Designing a nanobody against a Bacillota hemerythrin-like domain-containing protein

Target sequence: MDWENISSIDLVDYIEKEHNKYLEGIMPELSRLTTLILKVHESEHRELSMVHRLYHIIQVDLIQQIFKEQIGIFPLIKMYTKKPSKELLDEMLETIENILPLIDETKELLNELNNITDGYTAPEDGCVTYDNTYEKLAEFESNILKKISLEEDVLFPRLKEELDRY

Starting nanobody, numbered sequentially along the chain: QVQLQESGGGLVQAGGSLRLSCAASGNIFSINSVGWYRQAPGKERELVAGIFAGIVSGYADSVKGRFTISRDNAKNTVYLQMNSLKPEDTAVYYCAVTSLILSLLPGNIDYWGQGTQVTVSS

Predicted starting complex, target first:
């Protein structure tokens, strides 16, 4: 898809529909699966306590990022497109400044999760549930990194460039 | 079919407190995003607070530090504790649920409650 030429309204709709919808569906399941494999396999695989902890920190960060977007960015984009103003732009840019540290933390935690799981490679002595959990964690990481890329490389820079108008 | 019913609204003096409740007809609050919204006369409905799977998503800046969203799974109920109320908080308050979407944007809401009036007198 040509992200450089998609409207900001259409990009927001894409993020909501393709990324935030996926994340809503998978988060309760991953919470359950990471807890289950910890309970069953902890004695043989001590790293699972950290996998469980990392997943749940990431989950909280994402929920908070998505809420901030829905208060201070996504609805304001529609208003700004119809009637540009510095006041709306400044509000969105302030929200972006508050989100960026959470995004940076999420990337660091995902990298740590990737490392501790050896690139989401389940151990040979794991069960089907262990394999499934790591497969779903890999999909989760991929989806989050795509969402972040759309925001950091397309949406947020586009909004920052609007400052040249004023 | 899910039905949402708000309660706990009423008339209160500035500086006072109210606790709103949103009861659901099914066990929907454990896996869905729940939001509290308000609509003052002549204004658009605005998101005030959100909770997803027991995790507080956040609060609007205008109510942060004064309002607290919480959930009681055993009662299938979500609450909004409102402290230090101001006349500007006067509105109809709605709870709302999105099924299978983290989005609390109004266009993504699957089920709205009927609303409960909150009036804060000076």
């Amino acid at each position: 898809m040509d992200w450089e030429n998609i409207s900001s309204i259409d990009l927001v709709d894409y993020i909501e529909k393709e990324h935030n919808k996926y994340l809503e569906g998978i988060m309760p399941e991953l919470s359950r699966l990471t807890t289950l494999i910890l309970k069953v396999h902890e004695s043989e695989h001590r790293e699972l306590s950290m996998v469980h902890r990392l997943y749940h920190i990431i989950q909280v960060d994402l929920i908070q990022q998505i809420f901030k977007e829905q208060i201070g960015i996504f609805p304001l984009i529609k208003m700004y497109t119809k009637k540009p103003s510095k006041e709306l732009l400044d509000e969105m840019l302030e929200t972006i400044e508050n989100i960026l540290p959470l995004i940076d933390e999420t990337k660091e935690l995902l990298n740590e999760l990737n490392n501790i799981t050896d690139g989401y490679t389940a151990p040979e002595d794991g069960c089907v549930t262990y394999d499934n959990t790591y497969e779903k964690l890999a999909e989760f990481e991929s989806n989050i990194l795509k969402k972040i890329s759309l925001e950091e490389d397309v949406l947020f820079p586009r909004l920052k460039e609007e400052l040249d108008r004023y | 079919q899910v039905q949402l019913q708000e309660s706990g609204g009423g008339l209160v003096q500035a500086g006072g407190s109210l606790r709103l409740s949103c009861a659901a007809s099914g066990n929907i609050f454990s896996i869905n995003s729940v939001g509290w919204y308000r609509q003052a006369p002549g204004k658009e409905r605005e998101l005030v607070a959100g909770i997803f799977a027991g995790i507080v998503s956040g609060y609007a800046d205008s109510v942060k530090g004064r309002f607290t969203i919480s959930r009681d799974n055993a009662k299938n109920t979500v609450y909004l504790q409102m402290n230090s109320l101001k006349p500007e908080d006067t509105a109809v308050y709605y709870c709302a649920v999105t099924s299978l979407i983290l989005s609390l944007l109004p266009g993504n809401i699957d089920y709205w409650g009927q609303g409960t009036q909150v009036t804060v007198s000076s």

Nothing here was measured in a lab: both the structures and the effects of each change are computed predictions.

1. The first variant makes two replacements in the binder, S33→R in CDR1 and S103→A in CDR3. S33 has no steady contact with the target, while S103 hydrogen-bonds to target E16. Does the variant gain or lose predicted affinity? It loses a great deal, and the model cannot place it reliably on the target. Alanine lacks the hydroxyl for that bond, and arginine may be too bulky, but the two effects cannot be separated. The starting design remains the incumbent.

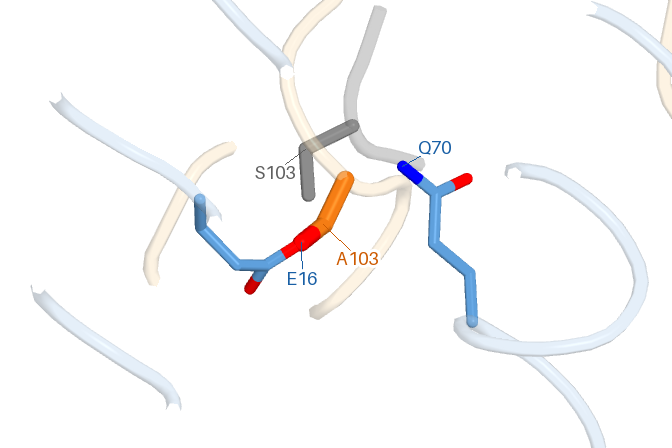
S103→A near target E16 and Q70, with the old side chain gray, the new one orange and target residues blue. The close-ups each come from a single predicted structure, whose polar contacts are dashed; the text follows the consensus of the predictions, so the two can differ.

2. Binder I28, in CDR1, has no regular target contact, and S57, in CDR2, rests against target F67. Does predicted binding survive I28→T and S57→A intact? Yes, and it improves greatly, so both replacements pass into a new incumbent. Neither new residue touches the target steadily, but binder F52 leaves target E24 and picks up I66, F67 and Q70. The gain may come indirectly from resettled loops, though the contacts do not reveal which replacement matters.

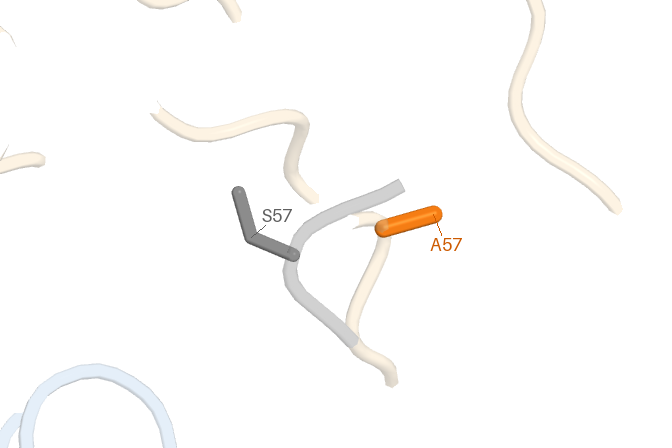
S57→A, with the old binder laid onto the new pose and no target residue close enough to draw.

3. Binder G58, in CDR2, only grazes target F67. I101, in CDR3, lies against target E24 and P28 and hydrogen-bonds to E24 through its backbone. True or false: G58→M with I101→L changes predicted binding very little? False; it deteriorates sharply from the incumbent's. M58 reaches target Q64 and F67, and L101 keeps the isoleucine's contacts, while binder F52 loses target I66 and Q70. These shifts do not readily explain so large a drop.

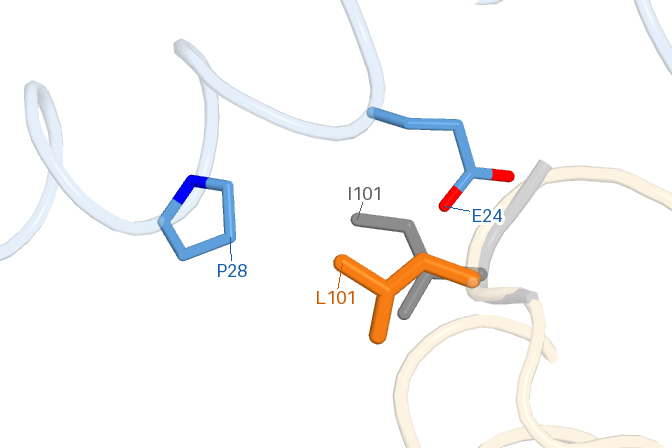
I101→L beside target E24 and P28.

4. Binder L105, in CDR3, sits against target E16, Q70 and P75, and G58 brushes F67. How does G58→P with L105→V look for predicted binding? Very poor beside the incumbent, and no dependable pose emerges. Proline removes a backbone hydrogen-bond donor and may distort the strand leaving CDR2, while the shorter valine may fall short of the leucine's partners. Either could be responsible.

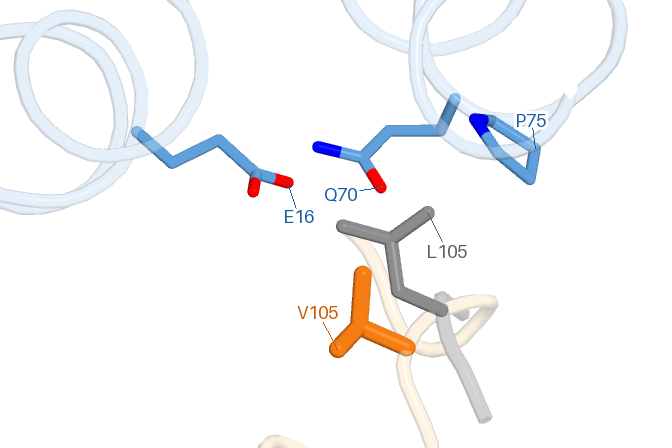
L105→V near target E16, Q70 and P75.

5. This variant pairs I101→L with L102→E. Binder I101 covers target E24 and P28. L102 nestles among target L23, E24, M27, I63 and I66, with backbone hydrogen bonds to E24 and Q70. Would you say the variant loses or gains affinity relative to the incumbent? It is predicted to lose heavily. E102 retains only L23 and the bond to Q70, and both positions lose their bonds to E24. A carboxylate probably suits this greasy patch badly, especially beside an acidic residue, although I101→L may contribute.

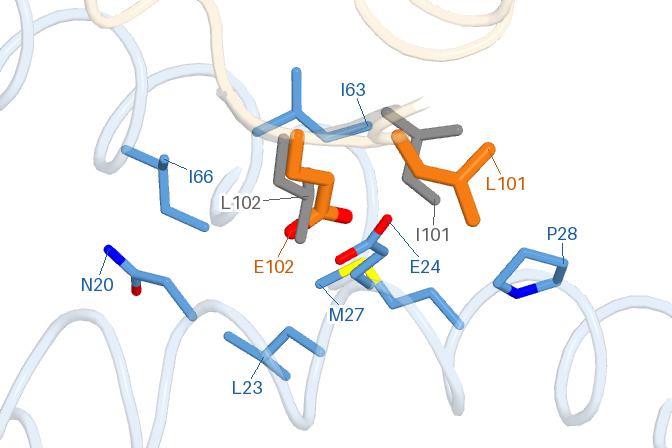
L102→E and I101→L, facing target N20, L23, E24, M27, P28, I63 and I66.

6. In CDR3, binder L100 leans on target E24, and I101 on both E24 and P28. Is predicted binding lower or higher after L100→N and I101→A? Lower than the incumbent's. N100 still meets E24, but A101 keeps only its backbone bond, and binder L102 loses its bond to E24 and its contact with I66. Removing nonpolar bulk from this stretch may loosen the loop's seat on the target.

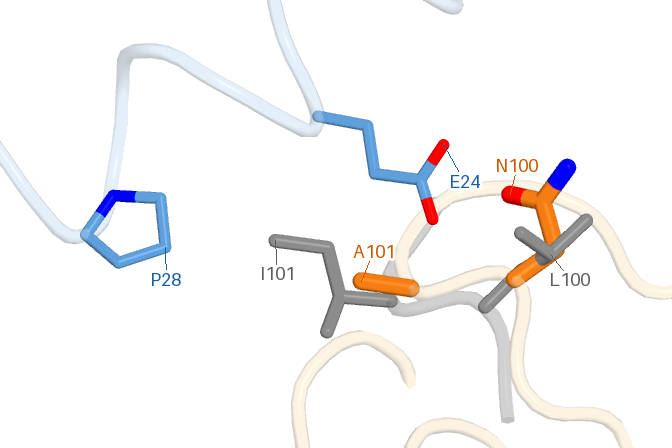
I101→A and L100→N beside target E24 and P28.

7. Binder S103 now only skims target E24 and Q70, while its CDR3 neighbor L104 makes a backbone hydrogen bond to Q70. Does the variant with S103→D and L104→I gain or lose affinity against the incumbent? The prediction is a loss. D103 stays at the margin, and I104 lies against target F67 and Q70 without the bond. Isoleucine branches close to the backbone and may disturb its geometry, and aspartate brings a negative charge near E24.

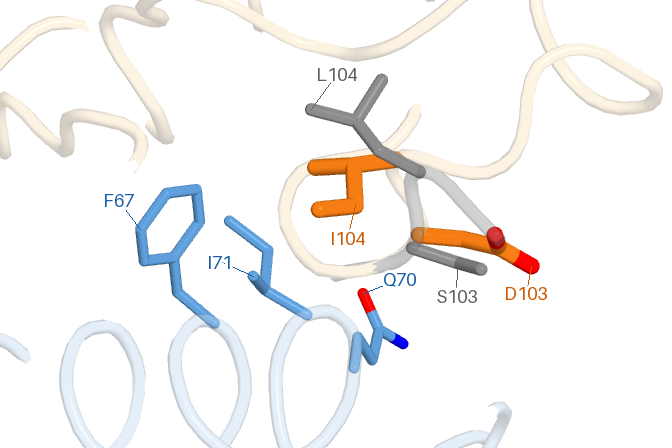
L104→I and S103→D near target F67, Q70 and I71.

8. Binder G58 has just a glancing contact with target F67, and L100 rests on E24. Does the incumbent's predicted binding come through G58→F and L100→R intact? No, it weakens severely. Yet F58 meets target F67 and I71, and R100 forms a salt bridge with E24. Meanwhile binder L102 loses target L23, and F52 loses I66 and Q70. The larger side chains may unseat their neighbors, at a cost that an exposed salt bridge cannot repay.

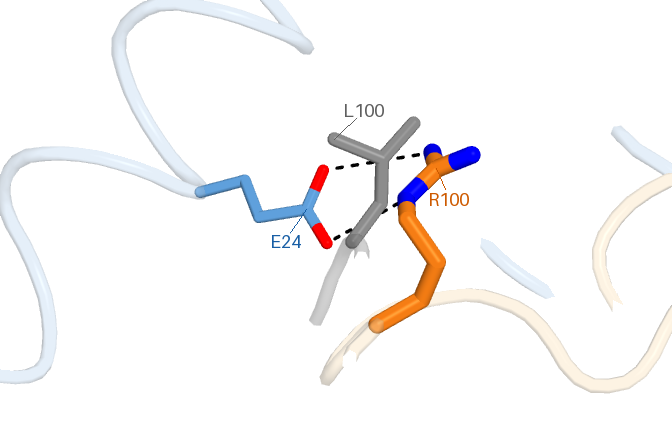
L100→R next to target E24.

9. The next replacements are L100→I, where the binder's leucine touches target E24, and L105→Y, where it touches E16, Q70 and P75. Is it true or false that predicted binding differs little from the incumbent's? True, and the incumbent stays. I100 hardly reaches E24, and binder L102 loses its bond to that residue. Y105 hydrogen-bonds to target E16, keeps Q70 and trades P75 for F74. Tyrosine seems to suit this mixed polar and nonpolar spot, though gains and losses may be cancelling.

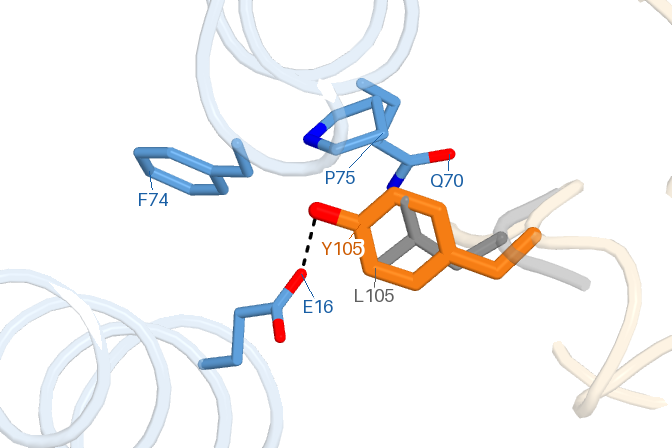
L105→Y among target E16, Q70, F74 and P75.

10. Binder G58 scarcely meets target F67, while I101 covers E24 and P28 and bonds to E24. How do G58→A and I101→M look for binding? Poor; predicted binding falls below the incumbent's. A58 now rests on F67, and M101 preserves all the isoleucine's contacts, so the contacts offer no explanation. Every variant that has altered position 101 has fared worse, which hints that isoleucine's shape matters, but each carried a second replacement.

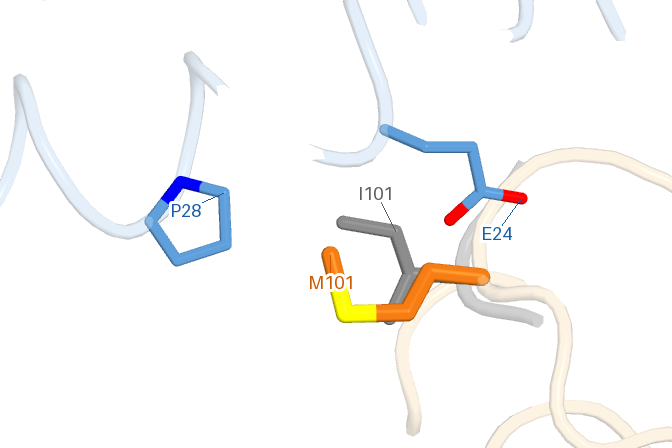
I101→M beside target E24 and P28.

11. Binder F52, in CDR2, lies across target I63, I66, F67 and Q70, and L102 fills the adjoining patch around L23, M27, I63 and I66. With F52→K and L102→F, would you expect affinity to rise or fall from the incumbent's? The modelled affinity falls steeply. K52 offers only a hydrogen bond to Q70, and F102 touches only E24. Lysine is probably a poor cover for nonpolar surface, and a rigid ring may not fit where leucine does.

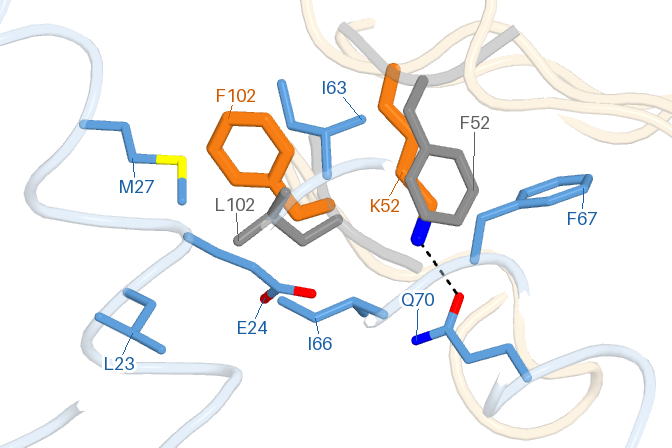
L102→F and F52→K, facing target L23, E24, M27, I63, I66, F67 and Q70.

12. In CDR2, binder I55 has no lasting target contact, and G58 grazes F67. Is binding expected to be lower or higher than the incumbent's after I55→L and G58→I? Lower. L55 brushes target Q59, I58 meets Q64 and F67, and the pose shifts, with binder L47 leaving target I71 and F52 leaving I66 and Q70. The branched isoleucine may fit awkwardly here, but its effect cannot be told apart from that of L55.

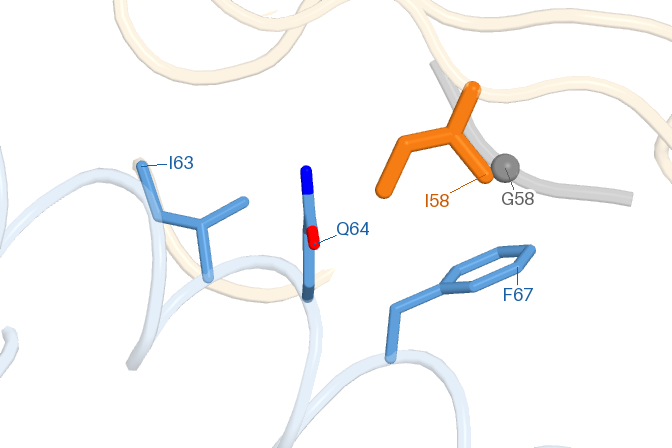
G58→I near target I63, Q64 and F67.

13. Binder G50, in CDR2, is at the fringe of target F67, and the backbone of L104 bonds to Q70. Does G50→P with L104→I gain or lose predicted affinity? It loses relative to the incumbent. Both new residues press on F67, the pose moves, and binder F52 comes off I66 and F67. Position 104 loses its bond to Q70, as in variant 7, which casts suspicion on isoleucine there, although proline may also strain the CDR2 strand.

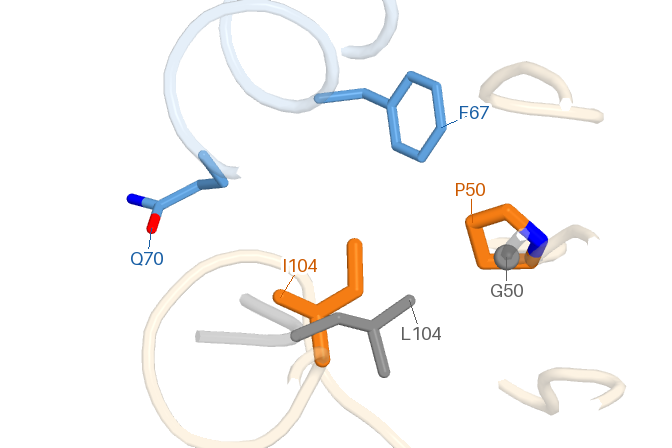
L104→I and G50→P near target F67 and Q70.

14. Binder F29, in CDR1, makes no steady contact with the target, and G58 only skims F67. Does predicted binding survive F29→D and G58→L intact? Yes, and it improves, making this variant the incumbent. D29 stays off the interface, while L58 covers target I63, Q64 and F67. Binder I101 gains target M27 and S103 gains a backbone bond to E24, though F52 gives up I66 and Q70. Of the residues tried at 58, only leucine is seen to reach I63, so its shape may suit this surface, but D29 could help indirectly.

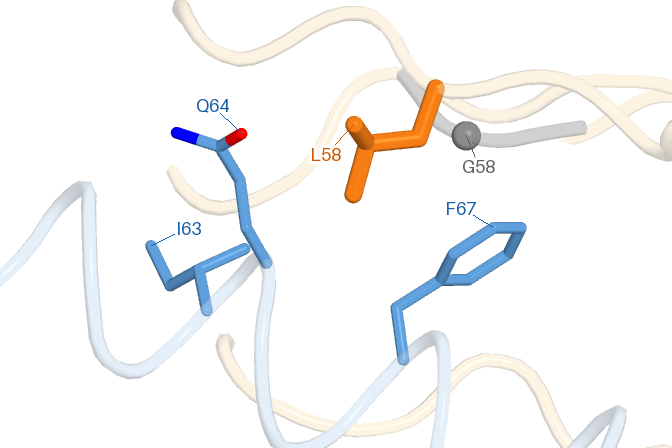
G58→L beside target I63, Q64 and F67.

15. Binder F52 now rests on target I63 and F67. L102 touches L23, E24, M27, I63 and I66, with a backbone bond to E24. True or false: F52→V and L102→R leave the incumbent's predicted binding much as it is? False; it deteriorates drastically, and the model finds no convincing pose. Valine probably cannot cover what the ring covers, and arginine brings charge to a largely nonpolar patch.

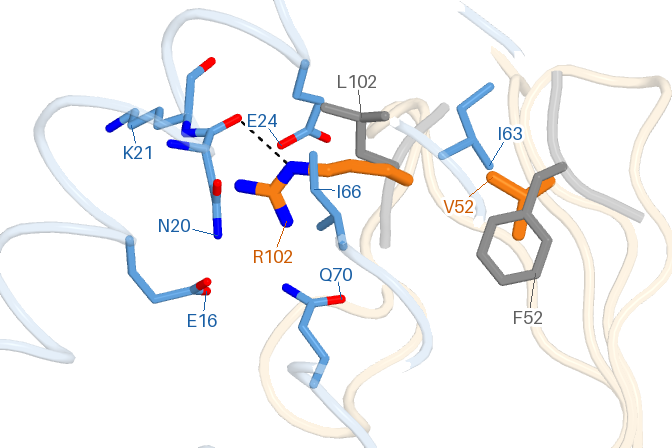
L102→R and F52→V, near target E16, N20, K21, E24, I63, I66 and Q70.

The best design overall is variant 14, carrying I28→T, F29→D, S57→A and G58→L. Its predicted binding is far better than the starting design's, and its modelled interface is moderately confident.

Final sequence: QVQLQESGGGLVQAGGSLRLSCAASGNTDSINSVGWYRQAPGKERELVAGIFAGIVALYADSVKGRFTISRDNAKNTVYLQMNSLKPEDTAVYYCAVTSLILSLLPGNIDYWGQGTQVTVSS

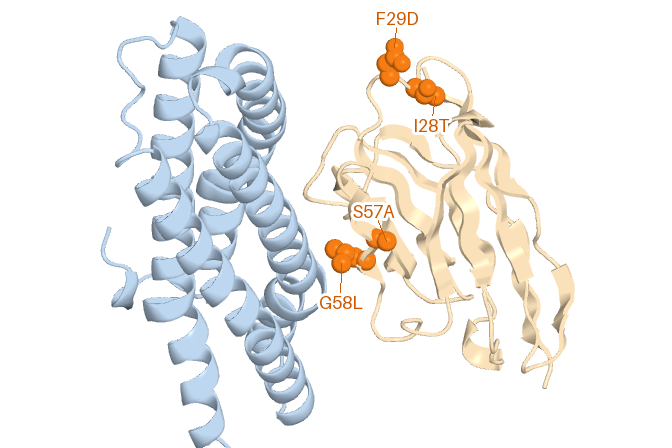
The final complex, with the target pale blue, the binder pale orange and the side chains that differ from the start as orange spheres.

The predictions favor nonpolar cover for the target's helical face at L23, M27, P28, I63, I66 and F67. In CDR3, leucine at binder 102 fills the central patch and isoleucine at 101 covers M27 and P28. Phenylalanine at 52 and leucine at 58 share target I63 and F67, supported by binder V56 and framework L47. Target E24 is met by backbone hydrogen bonds from binder 101 to 103, and Q70 by the small polar S103 and by L105, where tyrosine also appears tolerable. The favored design has alanine at 57, threonine at 28 and aspartate at 29, all without steady target contacts.

The predictions disfavor variants with charge at binder 52, 100, 102 or 103, a ring at 102, valine at 52, proline at 50 or 58, isoleucine at 104, or leucine, alanine or methionine at 101. Bulk alone at 58 is not enough, since the methionine, phenylalanine and isoleucine variants all fare worse. Because every replacement came with a partner, these preferences are inferences about the individual positions.